Mutating a nanobody against ribosomal protein uL6

The target was a large ribosomal subunit protein uL6 alpha-beta domain-containing protein from Mesangiospermae, possibly a single domain of it: MHGLFRTLTDNIIVGVSKGFEKKLQLVGVGYRAAVEGNDLVMNLGFSHPVRMAVPEGLKVKVEENTRIIVSGYDKSAIGQFAATIKKWRPPEPYKGKGIRYADEVVRRKEGKAGKKK

The starting binder was a nanobody: EVQLLESGGGEVQPGGSLRLSCAASGFTFSDYPMSWYRQAPGKQREWVSYIFDGGFTAYAESVKGRFTISRDNAKNTLYLQMSSLRAEDTAVYYCAKGKNKGVPGPEEEYLDVWGQGTLVTVKP

The predicted pose of the binder on its target:
């Protein structure tokens, strides 16, 4: 039992939690992201798309054209790259428009009646 | 007081390579994002590449895979390594300093100091 459980646990950990990730959310009309090869390409309301080179040792994927996932084995490098992506459009306090960490948006508060109004 | 001086321009054949340099002075170079722009004859100045104070980079679509921006904070110098040069890369290339520490933008409104430019000519 000991060796079997350890092997199964190791395989799951390696397959699921091997490394770290940081998630970013684009918020704003027309804000979109995509991955092309080893580049992150973003439309952020500038006159040109922004193409960032993904550093060696990191991977980037994009979900729903608006959620950017930075992953790798160096948590500090992931954090630095994610923070740099966010610098293109820091979230504005009043409009909420910008690039934010996914867990950062958990308190963007929903006055429940907001949409119906 | 803030000064940017580009160098390394010249004539090159198609497919060739050049390395541009930008010597910076009058500010804490390592604290600011830096950028390269270019202006071809008869055209508007267009963004080429951007490098953050932490060294991460971004590029315009027109130069992807061919140009590499870098910086040497110890020498206060910004670089642009250009390869696979084409006739449409002929332009005056400008080094530019970001207005604010760590806040980027490819539009000119995000930049406060520009160099005088260095001419790159790719012969047809």
């Amino acid at each position: 039992m000991h060796g079997l459980f350890r092997t199964l646990t190791d395989n799951i950990i390696v397959g699921v939690s091997k490394g770290f990730e940081k998630k970013l959310q684009l918020v704003g009309v027309g804000y979109r992201a995509a991955v092309e090869g080893n580049d992150l390409v973003m439309n952020l309301g500038f006159s040109h798309p922004v193409r960032m080179a993904v550093p060696e040792g990191l991977k980037v994927k994009v979900e729903e054209n608006t959620r950017i996932i930075v992953s790798g084995y160096d948590k500090s490098a992931i954090g630095q790259f994610a923070a740099t992506i966010k610098k293109w459009r820091p979230p504005e306090p009043y409009k909420g428009k910008g690039i934010r960490y996914a867990d950062e948006v958990v308190r963007r508060k929903e006055g429940k009646a907001g949409k119906k109004k | 007081e803030v000064q940017l001086l580009e160098s390394g321009g010249g004539e090159v054949q198609p497919g060739g390579s050049l390395r541009l340099s930008c010597a910076a002075s009058g500010f804490t170079f390592s604290d600011y994002p830096m950028s390269w722009y270019r202006q071809a004859p008869g055209k508007q100045r267009e963004w080429v590449s951007y490098i953050f104070d932490g060294g991460f980079t971004a590029y315009a679509e027109s130069v992807k895979g061919r140009f590499t921006i870098s910086r040497d904070n110890a020498k206060n110098t910004l670089y642009l390594q250009m390869s696979s040069l084409r006739a449409e890369d002929t332009a005056v290339y400008y080094c530019a300093k970001g207005k604010n520490k760590g806040v980027p933008g490819p539009e000119e409104e995000y930049l406060d100091v520009w160099g005088q430019g260095t001419l790159v000519t790719v012969k047809p």

The site included a helical face of the target (Gln80, Phe81, Thr84, Lys87, Trp88), a loop (Phe46, Ser47, His48) and the strand around Arg51. The binder's CDR2 lay against the helix and strand, while CDR3 spanned helix and loop. Residues are numbered sequentially along each chain, not by an antibody scheme.

All structures and binding outcomes here came from computation, with no experimental measurement. Each round mutated the best binder so far, called the reference, and was compared with it.

In round 1, Phe56Glu + Gly105Arg lowered predicted affinity. Phe56 in CDR2 had rested against the target's Pro55, Gln80, Phe81 and Thr84, whereas Gly105 in CDR3 had only grazed the surface. The variant could not be placed reliably. A carboxylate probably suited that largely nonpolar patch poorly, though the arginine may also have contributed.

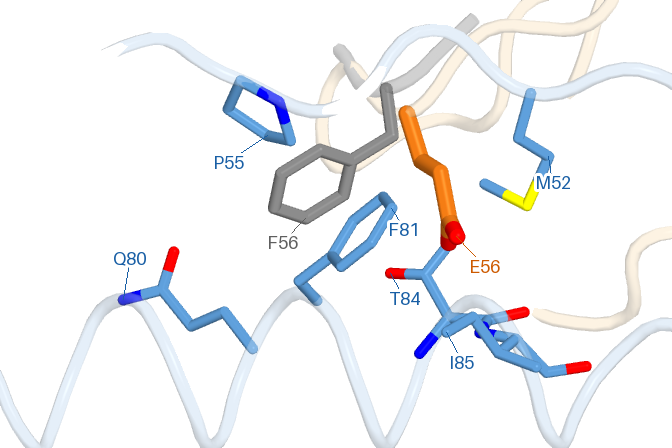
Phe56Glu laid onto the reference pose, with the old side chain gray, the new one orange, and target residues including Pro55, Phe81 and Thr84 blue. Here and below, any dashes link polar atoms that lie close in one sampled model; the discussion ignores those that don't recur across predictions.

In round 2, Pro106Ile was computed to be unfavorable. This CDR3 proline had packed against the target's Phe46 and Trp88, and the variant had no dependable pose. Since isoleucine is also nonpolar, the cause may have been loop shape in this sequence background.

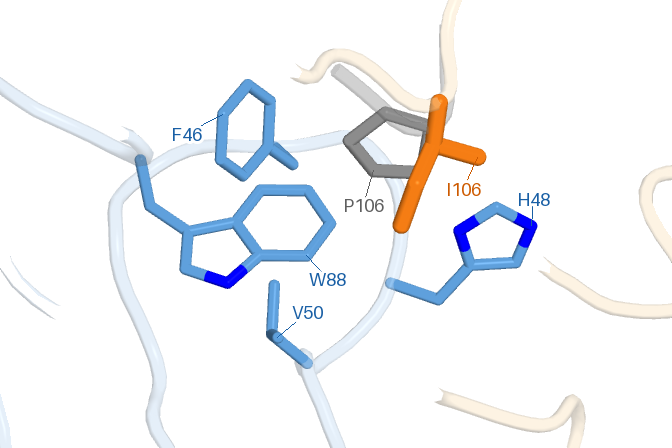
Pro106Ile beside target Phe46, His48, Val50 and Trp88.

Round 3 tried Phe56Ile + Glu107Ala, and the predicted effect was negative. The pair removed the ring beside target Phe81 and a CDR3 carboxylate that had hydrogen-bonded to target Ser47. Either loss could have mattered, and the modelled complex was too uncertain to show new contacts.

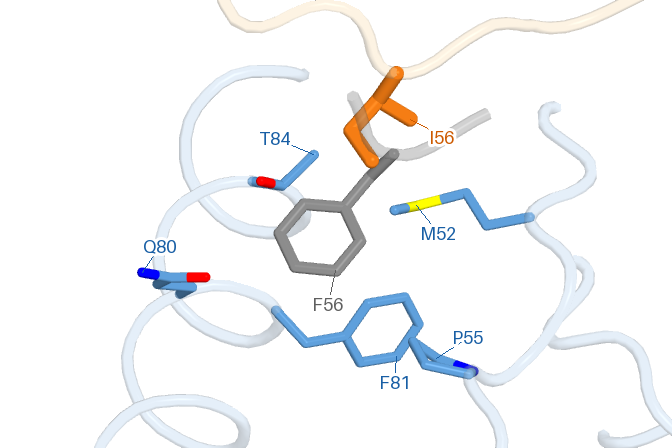
Phe56Ile among target Pro55, Gln80, Phe81 and Thr84.

With Ala58Lys in round 4, predicted affinity fell. Ala58 in CDR2 had set its methyl group against target Trp88. No clear binding arrangement emerged for lysine, whose long, charged side chain plausibly fitted badly in a tight, nonpolar space.

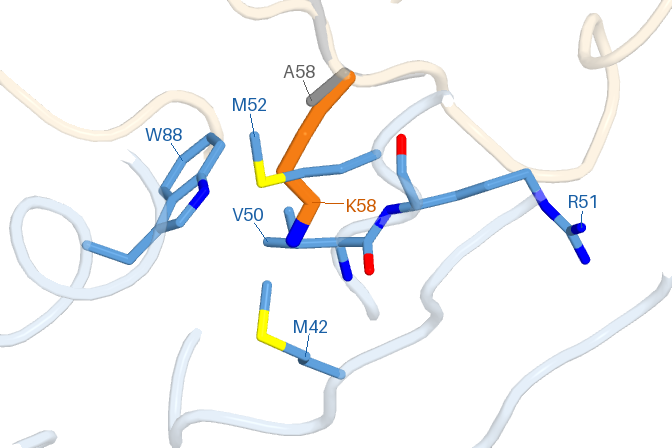
Ala58Lys laid onto the reference pose near target Val50, Met52 and Trp88.

Ala58Tyr, in round 5, was predicted to be damaging. An aromatic ring can stack on tryptophan, but this variant found no convincing position against target Trp88. Together with the lysine result, this suggested that size was the difficulty.

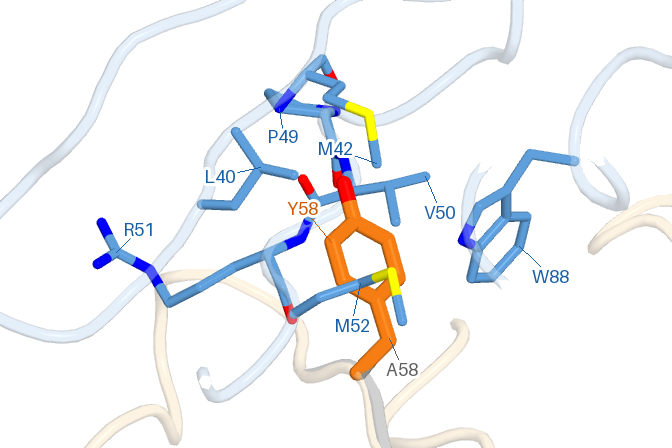
Ala58Tyr laid onto the reference pose near target Met42, Met52 and Trp88.

In round 6, Pro33Gly + Pro106Ile raised predicted affinity sharply and became the reference. Binder Ile106 kept the proline's contacts with target Phe46 and Trp88 and also reached His48, while binder Tyr50 eased away from Trp88. Position 33 in CDR1 made no steady target contact before or after. Because Pro106Ile alone had been unfavorable, the glycine made the difference, perhaps by freeing the backbone so that the isoleucine could settle. Pro33Gly was not tested alone, so the isoleucine's share remained unknown.

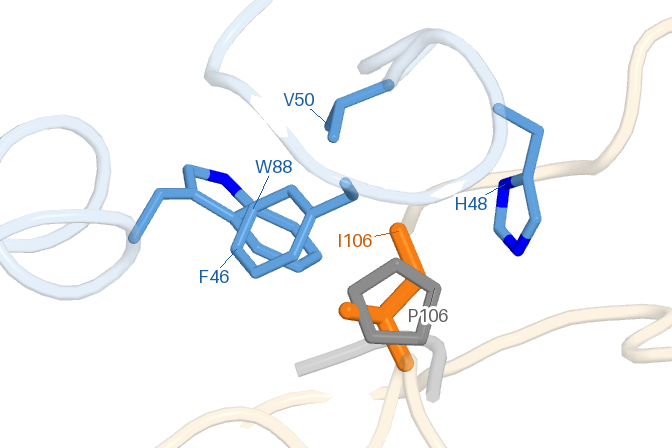
Pro106Ile with target Phe46, His48, Val50 and Trp88.

Round 7 introduced Tyr50Leu, which was computed to be strongly unfavorable. Tyr50 in CDR2 only brushed target Trp88 in the reference, and the leucine variant gave no trustworthy pose. So light a contact did not explain so large a loss.

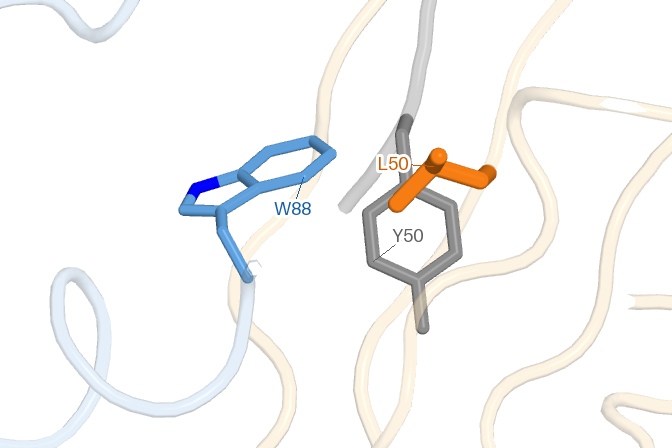
Tyr50Leu next to target Trp88.

Tyr50Gln followed in round 8, and predicted affinity fell steeply. A polar side chain near target Trp88 left the binder's placement unresolved, just as an aliphatic one had. The tyrosine may therefore have served mainly to support the neighboring binder loops.

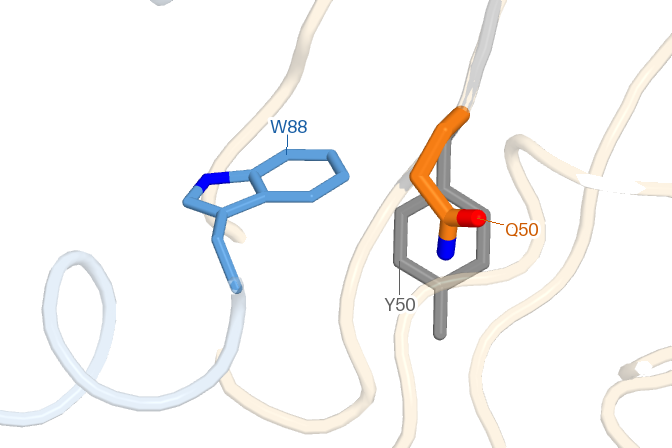
Tyr50Gln laid onto the reference pose beside target Trp88.

In round 9, Gly54Asn was predicted to be advantageous and was carried forward. This CDR2 glycine had made no lasting contact, whereas asparagine hydrogen-bonded to target Thr84. Binder Tyr50 also regained its packing against target Trp88. A short amide seemed well matched to the threonine on the helix.

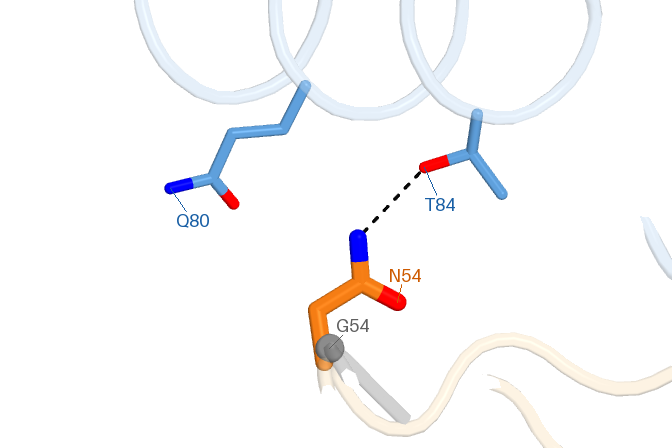
Gly54Asn near target Gln80 and Thr84.

For Phe56Ala + Ile106Pro in round 10, the predicted effect was strongly negative. Binder Ala56 merely skimmed target Met52 and Thr84, vacating the patch the ring had covered. Binder Pro106 kept target Phe46 and His48 but lost Val50 and Trp88, which isoleucine touched in the reference. Thinner packing at either position probably outweighed a hydrogen bond gained between binder Tyr110 and target Arg89.

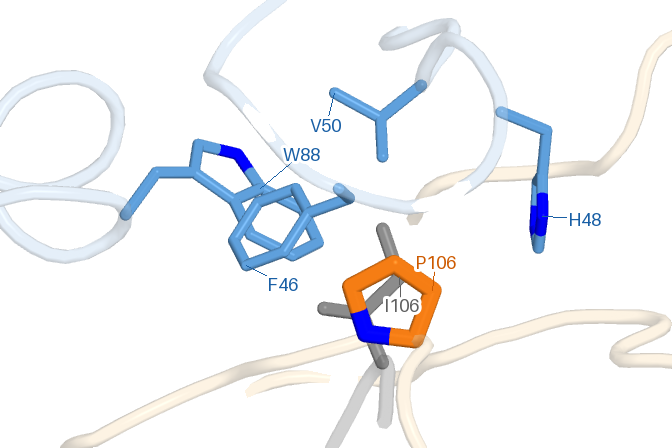
Ile106Pro beside target Phe46, His48, Val50 and Trp88.

Round 11 combined Tyr50Phe + Phe52Leu and was predicted to be severely damaging. In CDR2, Tyr50 had touched target Trp88, and Phe52 had lain across target Thr84, Lys87 and Trp88. No reliable complex was obtained. Leucine may have covered the helix less well than a flat ring, but the missing tyrosine hydroxyl could not be excluded as a cause.

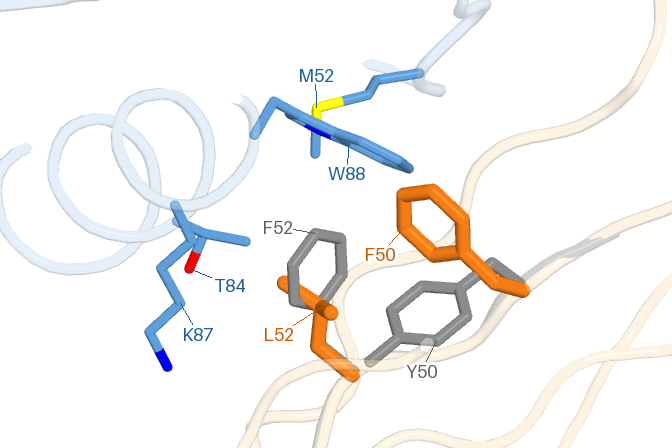
Tyr50Phe + Phe52Leu laid onto the reference pose near target Thr84, Lys87 and Trp88.

With Asn54Tyr + Phe56Ile in round 12, predicted affinity dropped a long way. A bulky ring replaced the amide bonded to target Thr84, and a branched chain replaced the ring beside target Pro55 and Phe81. The resulting pose was uncertain, and either mutation could have spoiled the fit of CDR2.

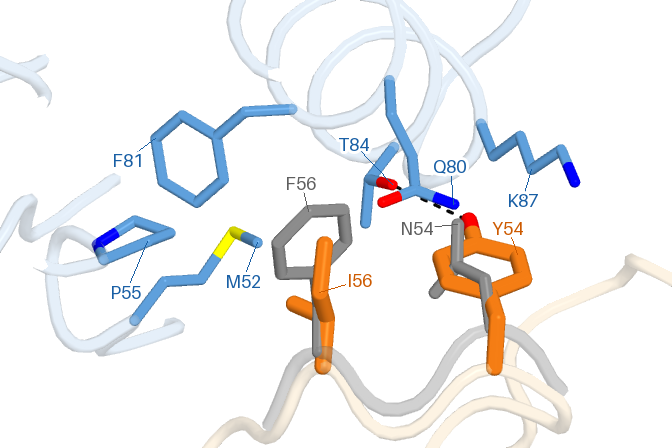
Asn54Tyr + Phe56Ile among target Pro55, Gln80, Phe81 and Thr84.

In round 13, Phe56Leu + Gly102Tyr was computed to be unfavorable. Binder Leu56 held on to target Pro55, Phe81 and Thr84 but lost Gln80, which binder Asn54 now touched. In CDR3, Tyr102 hardly met target Lys87, like the glycine before it, although neighboring Lys101 gained a backbone hydrogen bond to that residue. Leucine appeared to be a partial substitute for the ring, though the tyrosine may have carried its own cost.

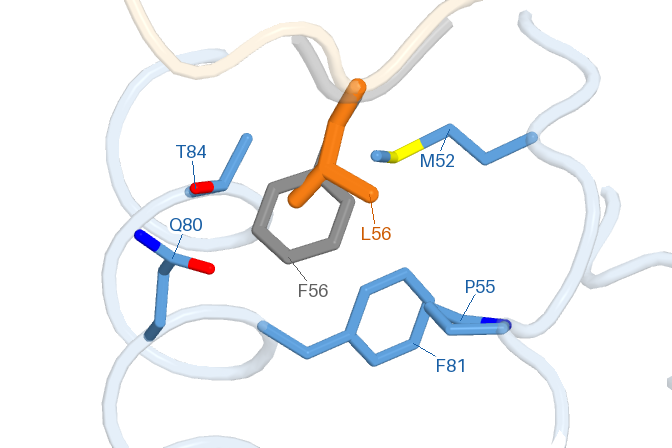
Phe56Leu among target Pro55, Gln80, Phe81 and Thr84.

Ala58Ile + Glu107Asp, in round 14, had a large negative predicted effect. Binder Ile58 still met target Trp88, and binder Asp107 still hydrogen-bonded to target Ser47. Elsewhere, binder Tyr59 lost its backbone hydrogen bond with target Arg51, and binder Tyr50 lost its packing on Trp88. Gains such as a salt bridge from binder Lys64 to target Asp39 did not compensate. Bulk at position 58 may have pushed CDR2 off the strand, although the shorter acid could also have shifted the binder.

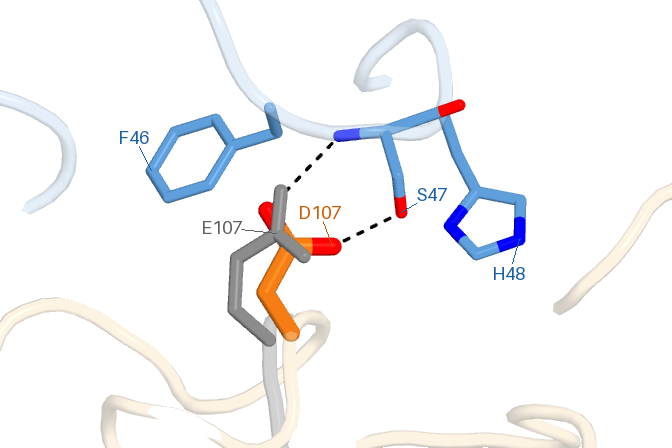
Glu107Asp beside target Phe46, Ser47 and His48.

Round 15 brought Asp53Ser + Pro104Ile, which was predicted to be highly damaging. Asp53 in CDR2 had formed a salt bridge with target Lys87, and Pro104 in CDR3 had nestled against target Lys87 and Trp88. The variant could not be positioned with confidence, possibly because it lacked the charge, the proline's rigidity, or both.

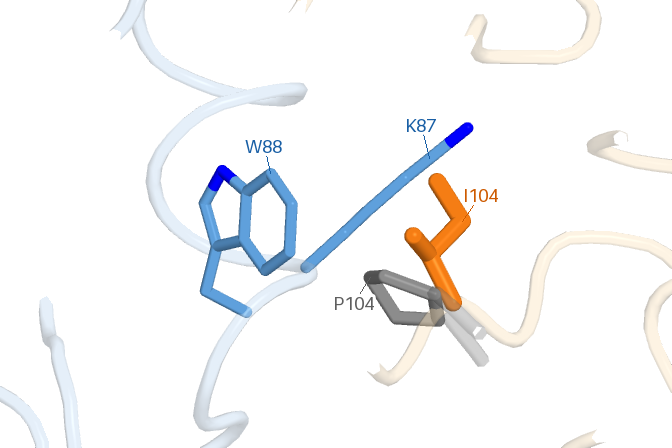
Pro104Ile laid onto the reference pose beside target Lys87 and Trp88.

In round 16, Pro104Met + Ile106Gln greatly reduced predicted affinity. Both original CDR3 residues had touched target Trp88, with Ile106 also covering target Phe46, His48 and Val50. No credible pose resulted. A looser backbone and a polar amide on a mostly nonpolar surface were both plausible causes.

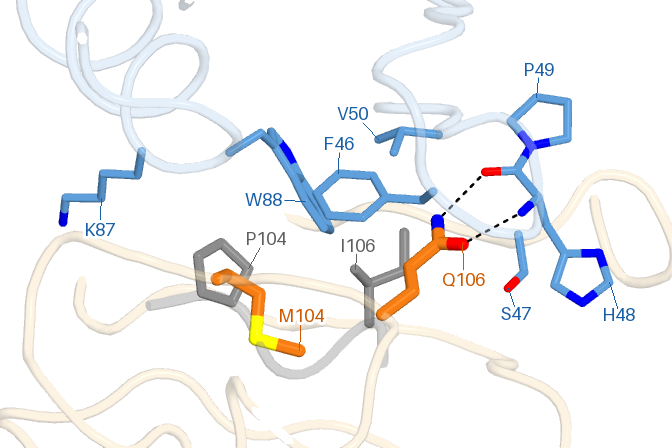
Pro104Met + Ile106Gln near target Phe46, His48, Lys87 and Trp88.

Ala58Met + Ile106Phe, in round 17, was computed to be very unfavorable. Both mutations enlarged nonpolar side chains that had already reached target Trp88. The new contacts could not be assigned, but crowding would agree with the other substitutions at binder position 58.

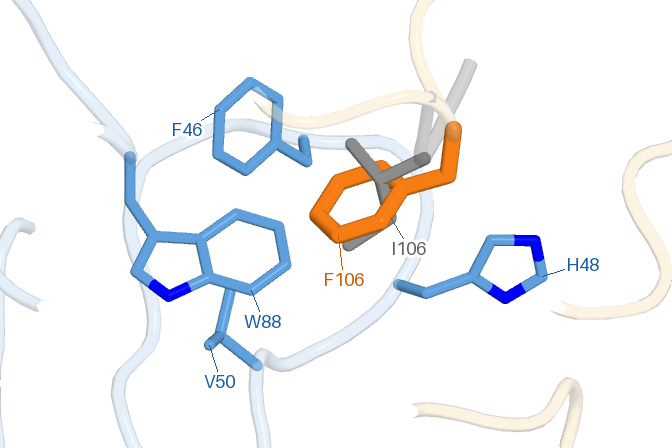
Ile106Phe beside target Phe46, His48, Val50 and Trp88.

In round 18, Tyr110Phe + Leu111Phe had a positive predicted effect and became the reference. In CDR3, Tyr110 had only grazed target Arg89, whereas Phe110 packed against target Phe46. Binder position 111 had no steady target contact with either side chain. The gain came despite the loss of binder Asp53's salt bridge to target Lys87 and of binder Ile106's contact with target Trp88. Ring-to-ring packing offered one explanation, but Phe111 might also have reshaped the loop.

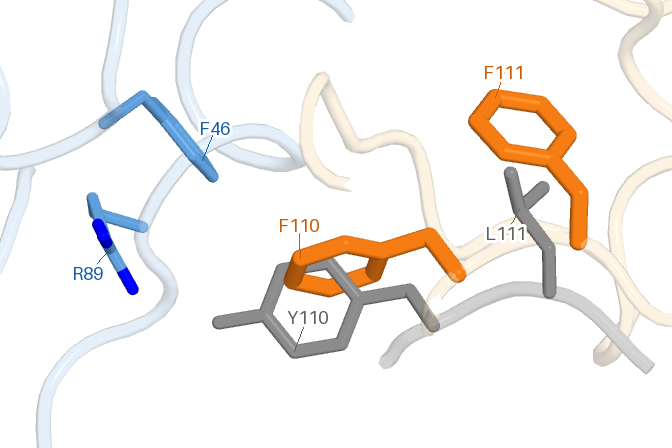
Tyr110Phe + Leu111Phe with target Phe46 and Arg89.

The best design overall carried Pro33Gly + Gly54Asn + Pro106Ile + Tyr110Phe + Leu111Phe, and its predicted binding was far better than that of the start, with a confidently modelled interface.

Its sequence was: EVQLLESGGGEVQPGGSLRLSCAASGFTFSDYGMSWYRQAPGKQREWVSYIFDNGFTAYAESVKGRFTISRDNAKNTLYLQMSSLRAEDTAVYYCAKGKNKGVPGIEEEFFDVWGQGTLVTVKP

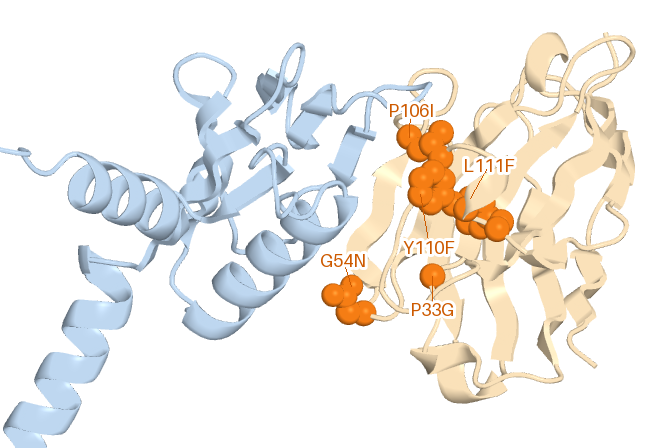
The whole final complex, with the target pale blue, the binder pale orange, and side chains that differ from the start as orange spheres.

Against the target's helix, the predictions favored an aromatic CDR2: Tyr50 by target Trp88, Phe52 across target Thr84, Lys87 and Trp88, and Phe56 in the patch around target Pro55 and Phe81. Every replacement of Phe52 or Phe56 lost ground, though always alongside another mutation. Single mutations supported tyrosine at binder position 50, a small alanine at 58, and an asparagine at 54 that hydrogen-bonded to target Thr84. Along the strand, the best model paired the backbones of binder Thr57 and Tyr59 with target Ala53 and Arg51. From the framework, Glu61 formed a salt bridge with target Arg51, and Trp47 lay against target His48.

In CDR3, the predictions favored Pro104 against target Lys87 and Trp88, nonpolar Ile106 and Phe110 around target Phe46, and Glu107 hydrogen-bonded to target Ser47. Ile106 was favored only in company with Gly33, and Phe110 was tested only with Phe111, so these are best kept as pairs. The predictions argued against adding bulk at binder position 58, removing the CDR2 rings and, on the weaker evidence of paired mutations, replacing Pro104 or putting charged or polar side chains at 56 and 106.